The nanobody covered a largely hydrophobic surface on a Bastillevirus tRNA (cytosine34-2-O-)-methyltransferase, where the end of a helix and an aromatic-rich loop lay beside nonpolar side chains on neighbouring strands.

Target sequence: MAGRDEIKNLTWQEAKEYMRRGKIVRHDSWSGYQNLWIMTGSEIAKQFSWGFGEMVGEPYIQDTYVYQDKKNRIHFGKKPPKSLRKDNDWIVCGTWTDKR

Starting nanobody: QVQLVESGGGLVQAGGSLRLSCAASGRTNDAWIMGWFRQAPGKERESVAAILLALGLTHYADSVKGRFTISRDNSKNTVYLQMNSLKPEDTAVYYCAARRVFGAPPSFEWPYWGQGTQVTVSS

Predicted starting complex, target first:
Amino acid sequence: MAGRDEIKNLTWQEAKEYMRRGKIVRHDSWSGYQNLWIMTGSEIAKQFSWGFGEMVGEPYIQDTYVYQDKKNRIHFGKKPPKSLRKDNDWIVCGTWTDKR
Amino acid sequence: QVQLVESGGGLVQAGGSLRLSCAASGRTNDAWIMGWFRQAPGKERESVAAILLALGLTHYADSVKGRFTISRDNSKNTVYLQMNSLKPEDTAVYYCAARRVFGAPPSFEWPYWGQGTQVTVSS
Repeated sequence: MAGRDEIKNLTWQEAKEYMRRGKIVRHDSWSGYQNLWIMTGSEIAKQFSWGFGEMVGEPYIQDTYVYQDKKNRIHFGKKPPKSLRKDNDWIVCGTWTDKR
Repeated sequence: QVQLVESGGGLVQAGGSLRLSCAASGRTNDAWIMGWFRQAPGKERESVAAILLALGLTHYADSVKGRFTISRDNSKNTVYLQMNSLKPEDTAVYYCAARRVFGAPPSFEWPYWGQGTQVTVSS
């Protein structure tokens, strides 16, 4: 039963909607550090600005999935396997913020 | 934790080309930005080019656009700087640097630097 502290039993479409609103999700079958979220193109552009000394203005950078694997490694642009996108076992497990 | 080793510097005539390489070792992670910086004698270090390794996105200083190209070989953890149409003003020590995309404090520091490789462009 989903309560106010845990949002679970989401379809992939619902999980995407939560990620668009700044949430971090995981699949129920995942363990350890495995998480998924969306990083906006604007935030990716800001990463170039930090420490390089110029703002990057072109071309437009698309919003990108960010996957954290079991070993705490970060992967850009990967969707989950199709098998995980067919069920309703997705869980909100945090909020992505740019506080650091 | 991460070590960077540059190679490919040297002496070249104006109008010529050189290709610099930067091999990275240490933790493997797709969420790195790698960059090239240069410092001429008596001048401040300046940025040259950067690449986000995971997506291949690049950025260049205006002074080198159209002449220099940064590229990557993620299977070898190596980035390259192809420098064409070299000018005497490009003479400098070139440094490879790396930083993470996530988890860094809001700081403009690049925590990992190579030892540098000299590029000298004679007229």

Nothing here was measured: the structures were predicted, and every verdict on binding came from a model's rating of the interface. Numbering runs sequentially along each chain and follows no antibody scheme. All changes were in the binder, each made on the current lead, which at first was the starting design.

## Variant 1: L55D + F108L

Leu55 in CDR2 rested on target Phe76, and Phe108 in CDR3 lay against target Ser49 and Trp50. Changing both gave a design inferior by the score, which the model could not place reliably. A carboxylate is a poor substitute for leucine beside an aromatic ring, so L55D was a plausible cause, though its effect could not be separated from that of F108L.

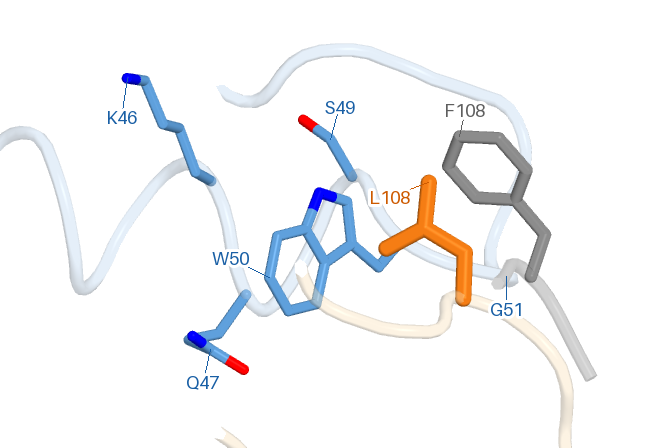
F108L, laid onto the earlier pose near target Ser49, Trp50 and Gly51, with the old side chain gray, the new one orange and target residues blue. These views use one predicted model apiece and draw its polar contacts as dashes; a bond that most other predictions lack is treated as absent in the text.

## Variant 2: I33T + L52S

Ile33 in CDR1 and Leu52 in CDR2 both touched target Phe48, and Ile33 also reached target Gln47. With threonine and serine there, the binder was less likely to bind, by the model. No dependable pose emerged. Two smaller, hydroxyl-bearing side chains probably gave the ring of target Phe48 too little nonpolar cover.

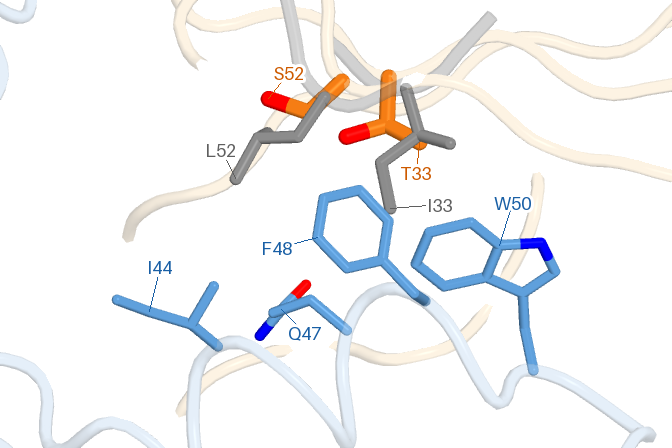
I33T + L52S beside target Ile44, Gln47, Phe48 and Trp50.

## Variant 3: A50D + P105L

Ala50 in CDR2 sat against target Phe48 and Phe52, whereas Pro105 in CDR3 had no consistent partner. The pair proved inferior by the score, and the binding geometry was uncertain. Burying aspartate against two rings would cost it its water without supplying a countercharge, but losing the proline could also have loosened CDR3.

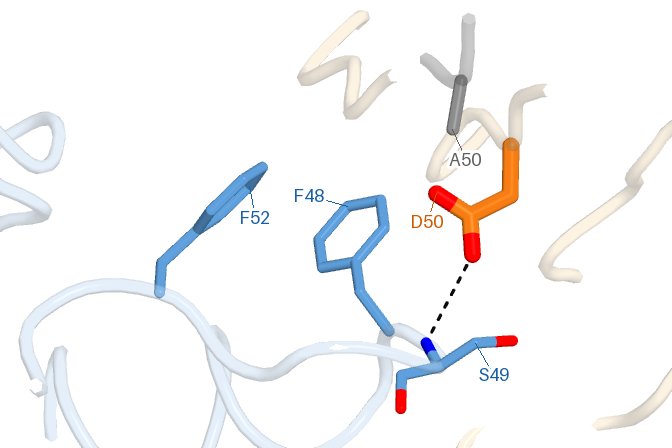
A50D next to target Phe48, Ser49 and Phe52.

## Variant 4: A31F + A50Y

Two alanines became aromatic: Ala31 in CDR1, which touched target Ile74, and Ala50, which touched target Phe48 and Phe52. The model judged this variant less likely to bind and gave no trustworthy arrangement for it. Where a methyl group already reached the target, there may have been no room for a ring, at either site or both.

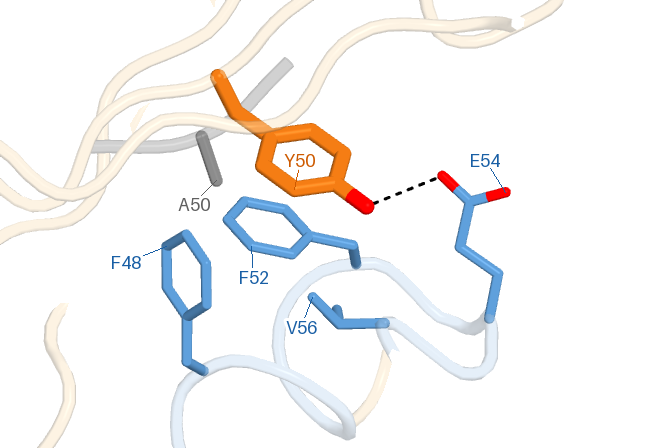
A50Y with target Phe48, Phe52, Glu54 and Val56.

## Variant 5: L57I + P105D

Leu57 in CDR2 leaned on target Phe48, while Pro105 made no lasting contact. By the score, replacing them made about no difference, so the starting design remained the current lead. Ile57 met target Ile61 instead, and Asp105 only grazed target Trp50. One hydrophobic contact seemingly stood in for another, with the new charge left at the rim.

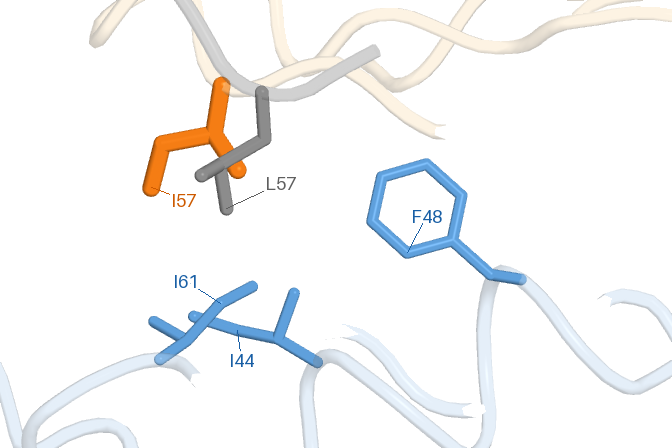
L57I among target Ile44, Phe48 and Ile61.

## Variant 6: F102L

Phe102 in CDR3 reached into a cluster formed by target Trp37, Met39, Val66, Ile74 and Trp96. The leucine version was about as likely to bind, by the model, and was not kept. Its placement was too uncertain for contacts to explain this tolerance, although leucine did preserve the hydrophobic character of the position.

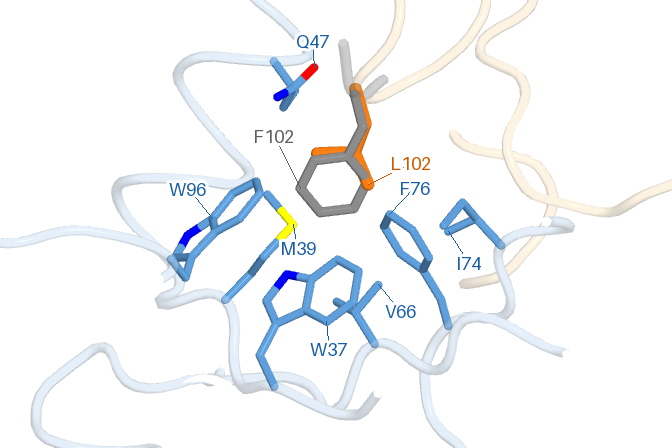
F102L with target Trp37, Met39, Val66, Ile74 and Trp96.

## Variant 7: H59F

His59 in CDR2 touched target Phe52 and Val56 and hydrogen-bonded to target Glu54. Phenylalanine came out roughly level by the score, leaving the current lead in place. There was no reliable pose to inspect. Phenylalanine cannot make that side-chain hydrogen bond, so perhaps the bond was worth little, or a greasier ring made up for it.

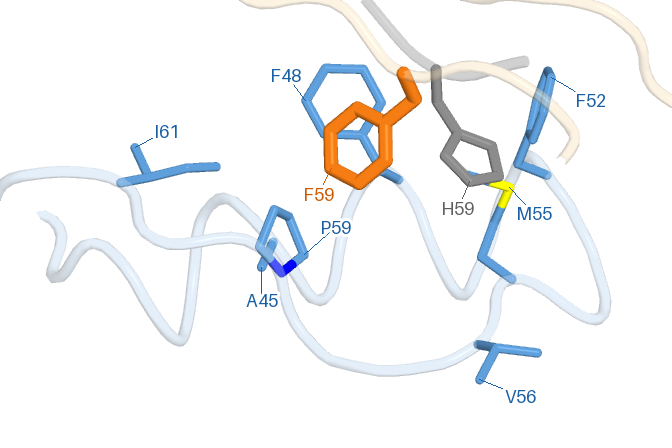
H59F near target Phe48, Phe52, Met55 and Val56.

## Variant 8: V101L

Val101 in CDR3 contacted only target Gln47, through packing and a backbone hydrogen bond. Leucine was superior by the score, and this variant became the current lead.

Leu101 touched target Met39 and Phe76 as well as Gln47, though the hydrogen bond disappeared. Elsewhere, binder His59 gained target Met55, and binder Phe102 lost target Trp96. The extra carbon probably let the side chain reach nonpolar surface that valine was too short to cover.

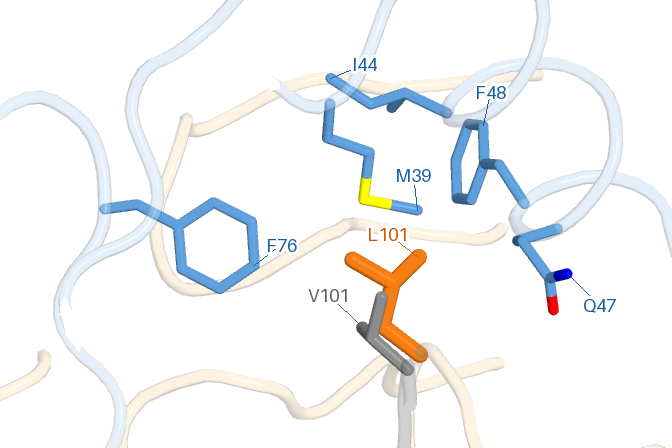
V101L among target Met39, Ile44, Gln47, Phe48 and Phe76.

## Variant 9: G103S

Gly103 in CDR3 just brushed target Arg100. Serine made the design less likely to bind, by the model, and its position on the target was unresolved. Glycine allows tight approaches and backbone angles that other residues resist, and the loop may have needed either.

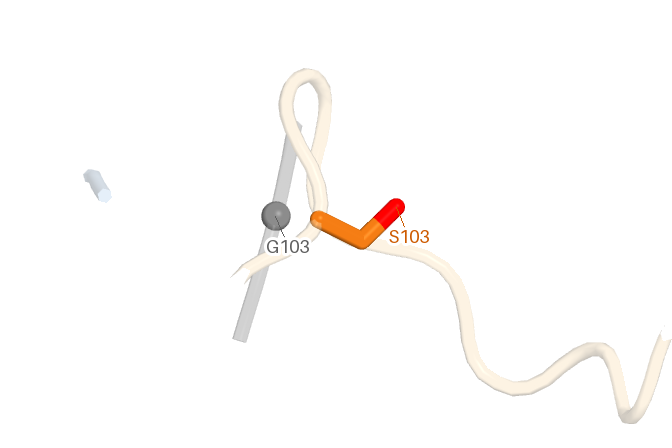
G103S, with no target residue close enough to be drawn.

## Variant 10: I33V + F108G

In the current lead, Ile33 touched target Phe48 and Phe108 touched target Trp50. Shrinking both yielded a design superior by the score, and both changes were carried forward.

Val33 still met target Phe48, while Gly108 only skimmed target Trp50 and Gly51. Binder Leu101 gained target Phe48, binder Phe102 gained target Lys99, and binder Ser107 replaced binder Arg99 in packing against target Trp50. Removing bulk may have let CDR3 settle more closely, but neither change was tested alone.

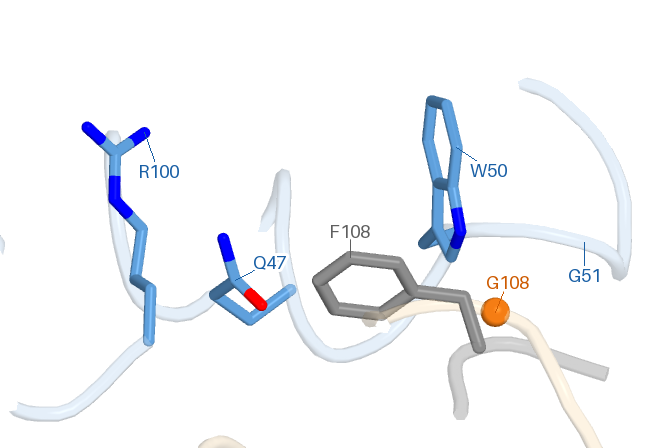
F108G near target Gln47, Trp50, Gly51 and Arg100.

## Variant 11: L55F + F102M

Leu55 now lay against target Ile44 and Phe76, and Phe102 against target Trp37, Met39, Ile74 and Lys99. By the score, this combination was inferior.

Phe55 kept the same partners as leucine, but Met102 retained only target Trp37 and Met39. Binder Leu101 lost target Met39 and binder Ser107 lost target Trp50, although binder His59 gained target Val56. Thinner packing around CDR3 was a likely reason, to which either change could have contributed.

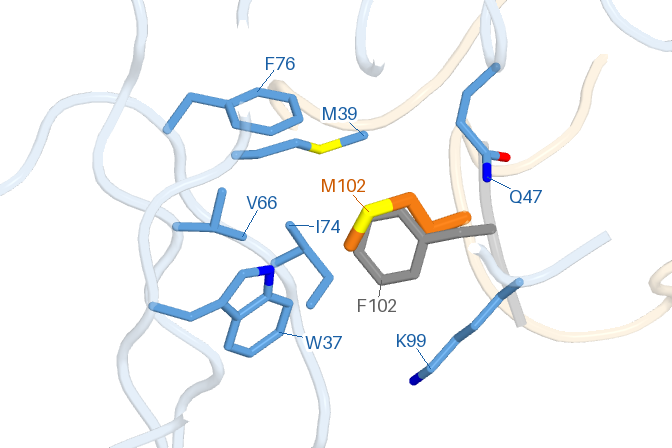
F102M with target Trp37, Met39, Ile74 and Lys99.

## Variant 12: L55E + L57V

This variant altered two CDR2 leucines: Leu55, on target Ile44 and Phe76, and Leu57, on target Phe48, Met55 and Ile61. It was far less likely to bind, by the model.

Glu55 traded its hydrophobic contacts for a hydrogen bond to target Thr64, and Val57 touched target Phe48, Pro59 and Ile61. CDR3 picked up some contacts, but binder Leu101 lost target Met39 and binder Phe102 lost target Trp37 and Lys99. As in variant 1, an acid at position 55 may have suited this nonpolar patch poorly, though again it came with a second change.

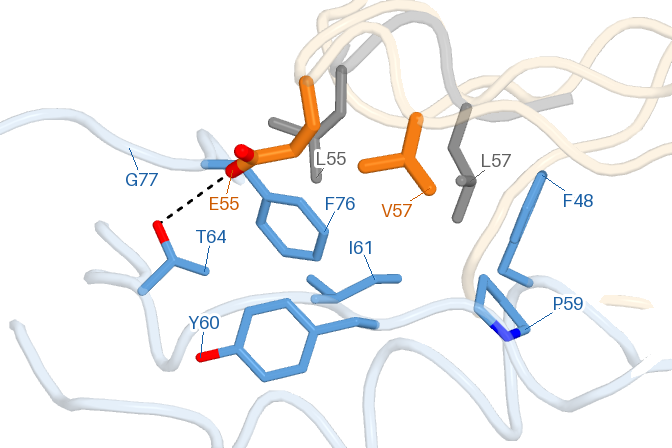
L55E + L57V near target Phe48, Pro59, Ile61, Thr64 and Phe76.

## Variant 13: L101F

Leu101 was surrounded by target Met39, Gln47, Phe48 and Phe76. With phenylalanine there, the model rated the binder more likely to bind, and it took over as the current lead.

Phe101 kept all those partners, added target Ile44 and restored the backbone hydrogen bond to target Gln47. Further along the binder loop, Phe102 gained target Val66, Gly103 formed a backbone hydrogen bond with target Arg100, and Ala104 took over from Ser107 against target Trp50. The ring apparently filled the hollow between helix and strands more fully, which may have helped seat its neighbours.

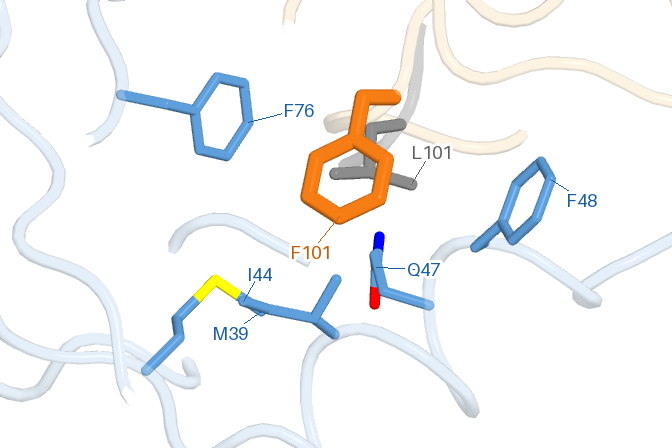
L101F among target Met39, Ile44, Gln47, Phe48 and Phe76.

## Variant 14: F101T

Threonine replaced Phe101, whose partners were target Met39, Ile44, Gln47, Phe48 and Phe76. The result was far inferior by the score, with no convincing docked arrangement. A short, partly polar side chain presumably left the hollow unfilled, consistent with the earlier progression from valine through leucine to phenylalanine.

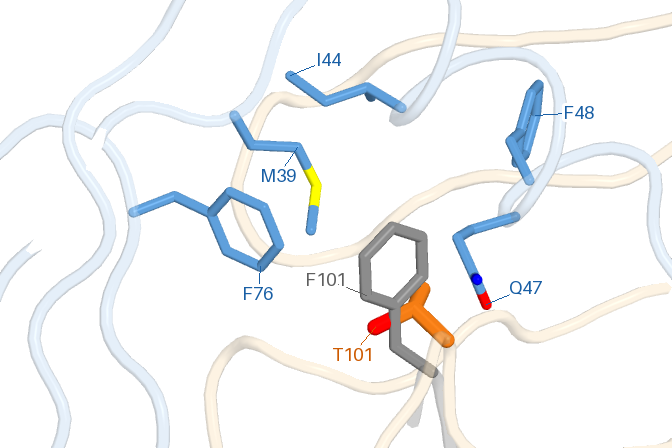
F101T with target Met39, Ile44, Gln47, Phe48 and Phe76.

## Variant 15: A104L

Ala104 in CDR3 rested on target Trp50, and its backbone hydrogen-bonded to that of target Arg100. By the model, leucine left the binder far less likely to bind.

Leu104 still touched target Trp50, but neither it nor binder Gly103 kept a hydrogen bond to target Arg100. Binder Phe102 also lost target Trp96 and Lys99. The larger side chain probably wedged the loop away from the target's C-terminal end, disrupting backbone pairing that needs a close approach.

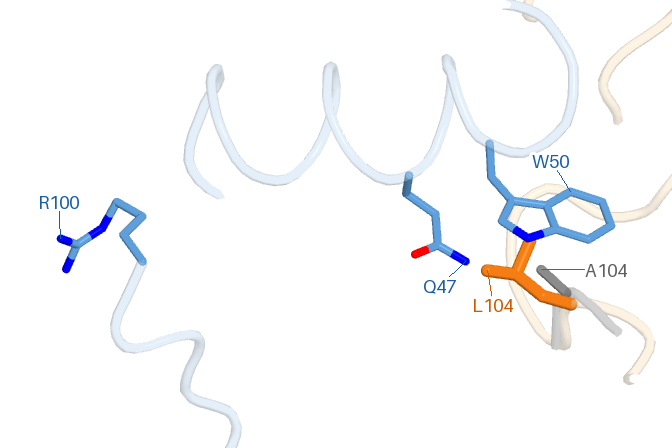
A104L beside target Gln47, Trp50 and Arg100.

## Variant 16: A54W

Ala54 in CDR2 touched target Phe76. Tryptophan in its place was inferior by the score. Trp54 kept that contact and added a hydrogen bond to the same residue's backbone, while binder Leu57 gained target Met55. These contacts did not explain the decline, a reminder that extra interactions need not improve a prediction.

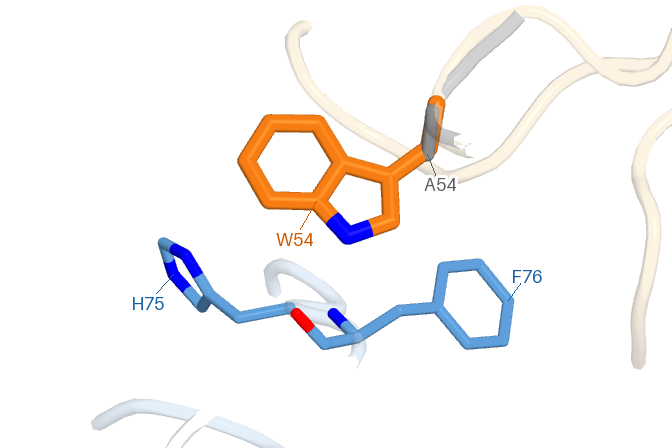
A54W next to target His75 and Phe76.

## Variant 17: L57K + F101Y

Leu57 lay on target Phe48 and Ile61, and Phe101 occupied the hollow lined by target Met39, Ile44, Gln47, Phe48 and Phe76. The double change was far inferior by the score, and the model could not settle on a pose. Both substitutions brought polar groups to hydrophobic sites, so the lysine's charge, the tyrosine's hydroxyl or both could have been responsible.

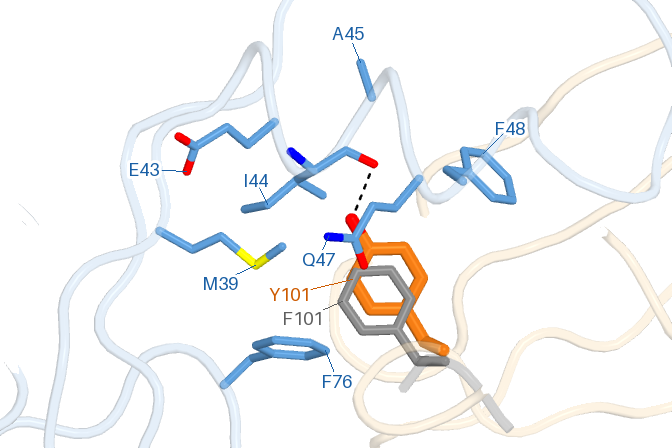
F101Y near target Met39, Ile44, Gln47, Phe48 and Phe76.

## Variant 18: F101H

Histidine replaced the Phe101 ring that spanned target Met39, Ile44, Gln47, Phe48 and Phe76. The model found this design far less likely to bind. His101 touched only target Gln47, without the backbone hydrogen bond, while binder Phe102 lost target Lys99 and binder Ala104 lost target Trp50. A flat ring alone was apparently not enough, since the site seemed to need hydrophobic bulk.

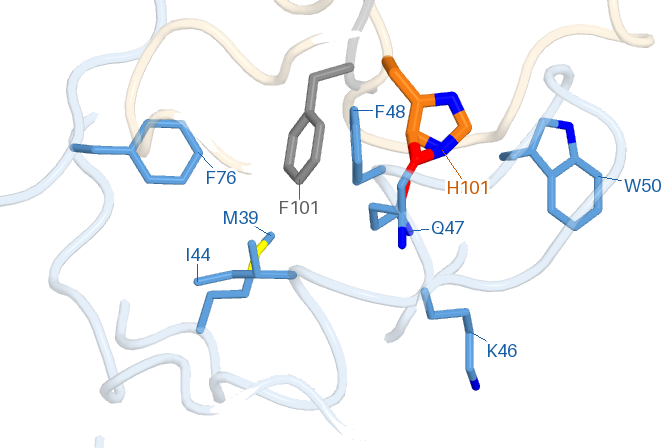
F101H among target Met39, Ile44, Gln47, Phe48 and Phe76.

## Variant 19: G108K

Gly108 made only glancing contact with target Trp50 and Gly51. Lysine was about equal by the score and was not adopted. Lys108 lay against target Trp50, and its flexible chain may have left the charge in solvent at little cost or benefit.

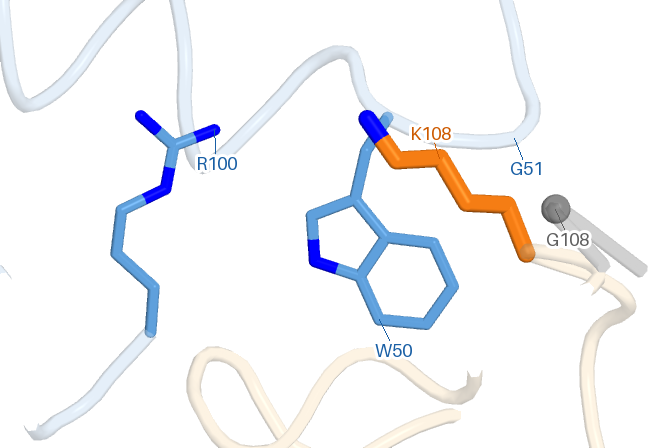
G108K beside target Trp50, Gly51 and Arg100.

## The final design and the target's preferences

The best design overall was variant 13, carrying I33V + V101F + F108G relative to the start. It was far superior to the starting design by the score, and its interface was predicted with confidence.

Final nanobody: QVQLVESGGGLVQAGGSLRLSCAASGRTNDAWVMGWFRQAPGKERESVAAILLALGLTHYADSVKGRFTISRDNSKNTVYLQMNSLKPEDTAVYYCAARRFFGAPPSGEWPYWGQGTQVTVSS

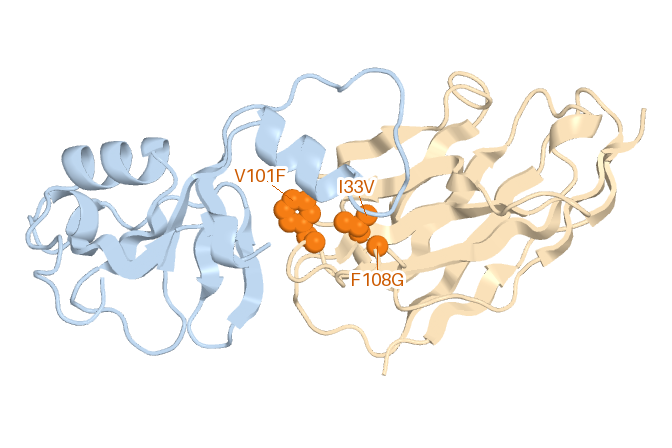
The whole final complex, with the target pale blue, the binder pale orange and the side chains that differ from the start as orange spheres.

The predictions most clearly favored a large nonpolar side chain at binder position 101, facing target Met39, Ile44, Phe48 and Phe76. Phenylalanine did best, followed by leucine and then valine. Next to it, binder Phe102 covered the cluster around target Trp37, although leucine was tolerated there in the starting design. Small residues were favored at binder positions 103 and 104, where glycine and alanine paired their backbones with the target's C-terminal end. Position 108 accepted either glycine or lysine.

The rest of the modelled interface was mostly hydrophobic too. Binder Val33, Ala50, Leu52 and Leu57 surrounded target Phe48, and binder Ala31, Ala54 and Leu55 covered target Phe76. Binder Arg99 and Trp110 added hydrogen bonds to the target backbone but were never varied.

The predictions argued against threonine or histidine at binder position 101, and against added bulk at 54, 103 and 104. Less firmly, because the evidence came from paired changes, they also disfavored charges at 50, 55 and 57, small polar residues at 33 and 52, and aromatic rings at 31 and 50.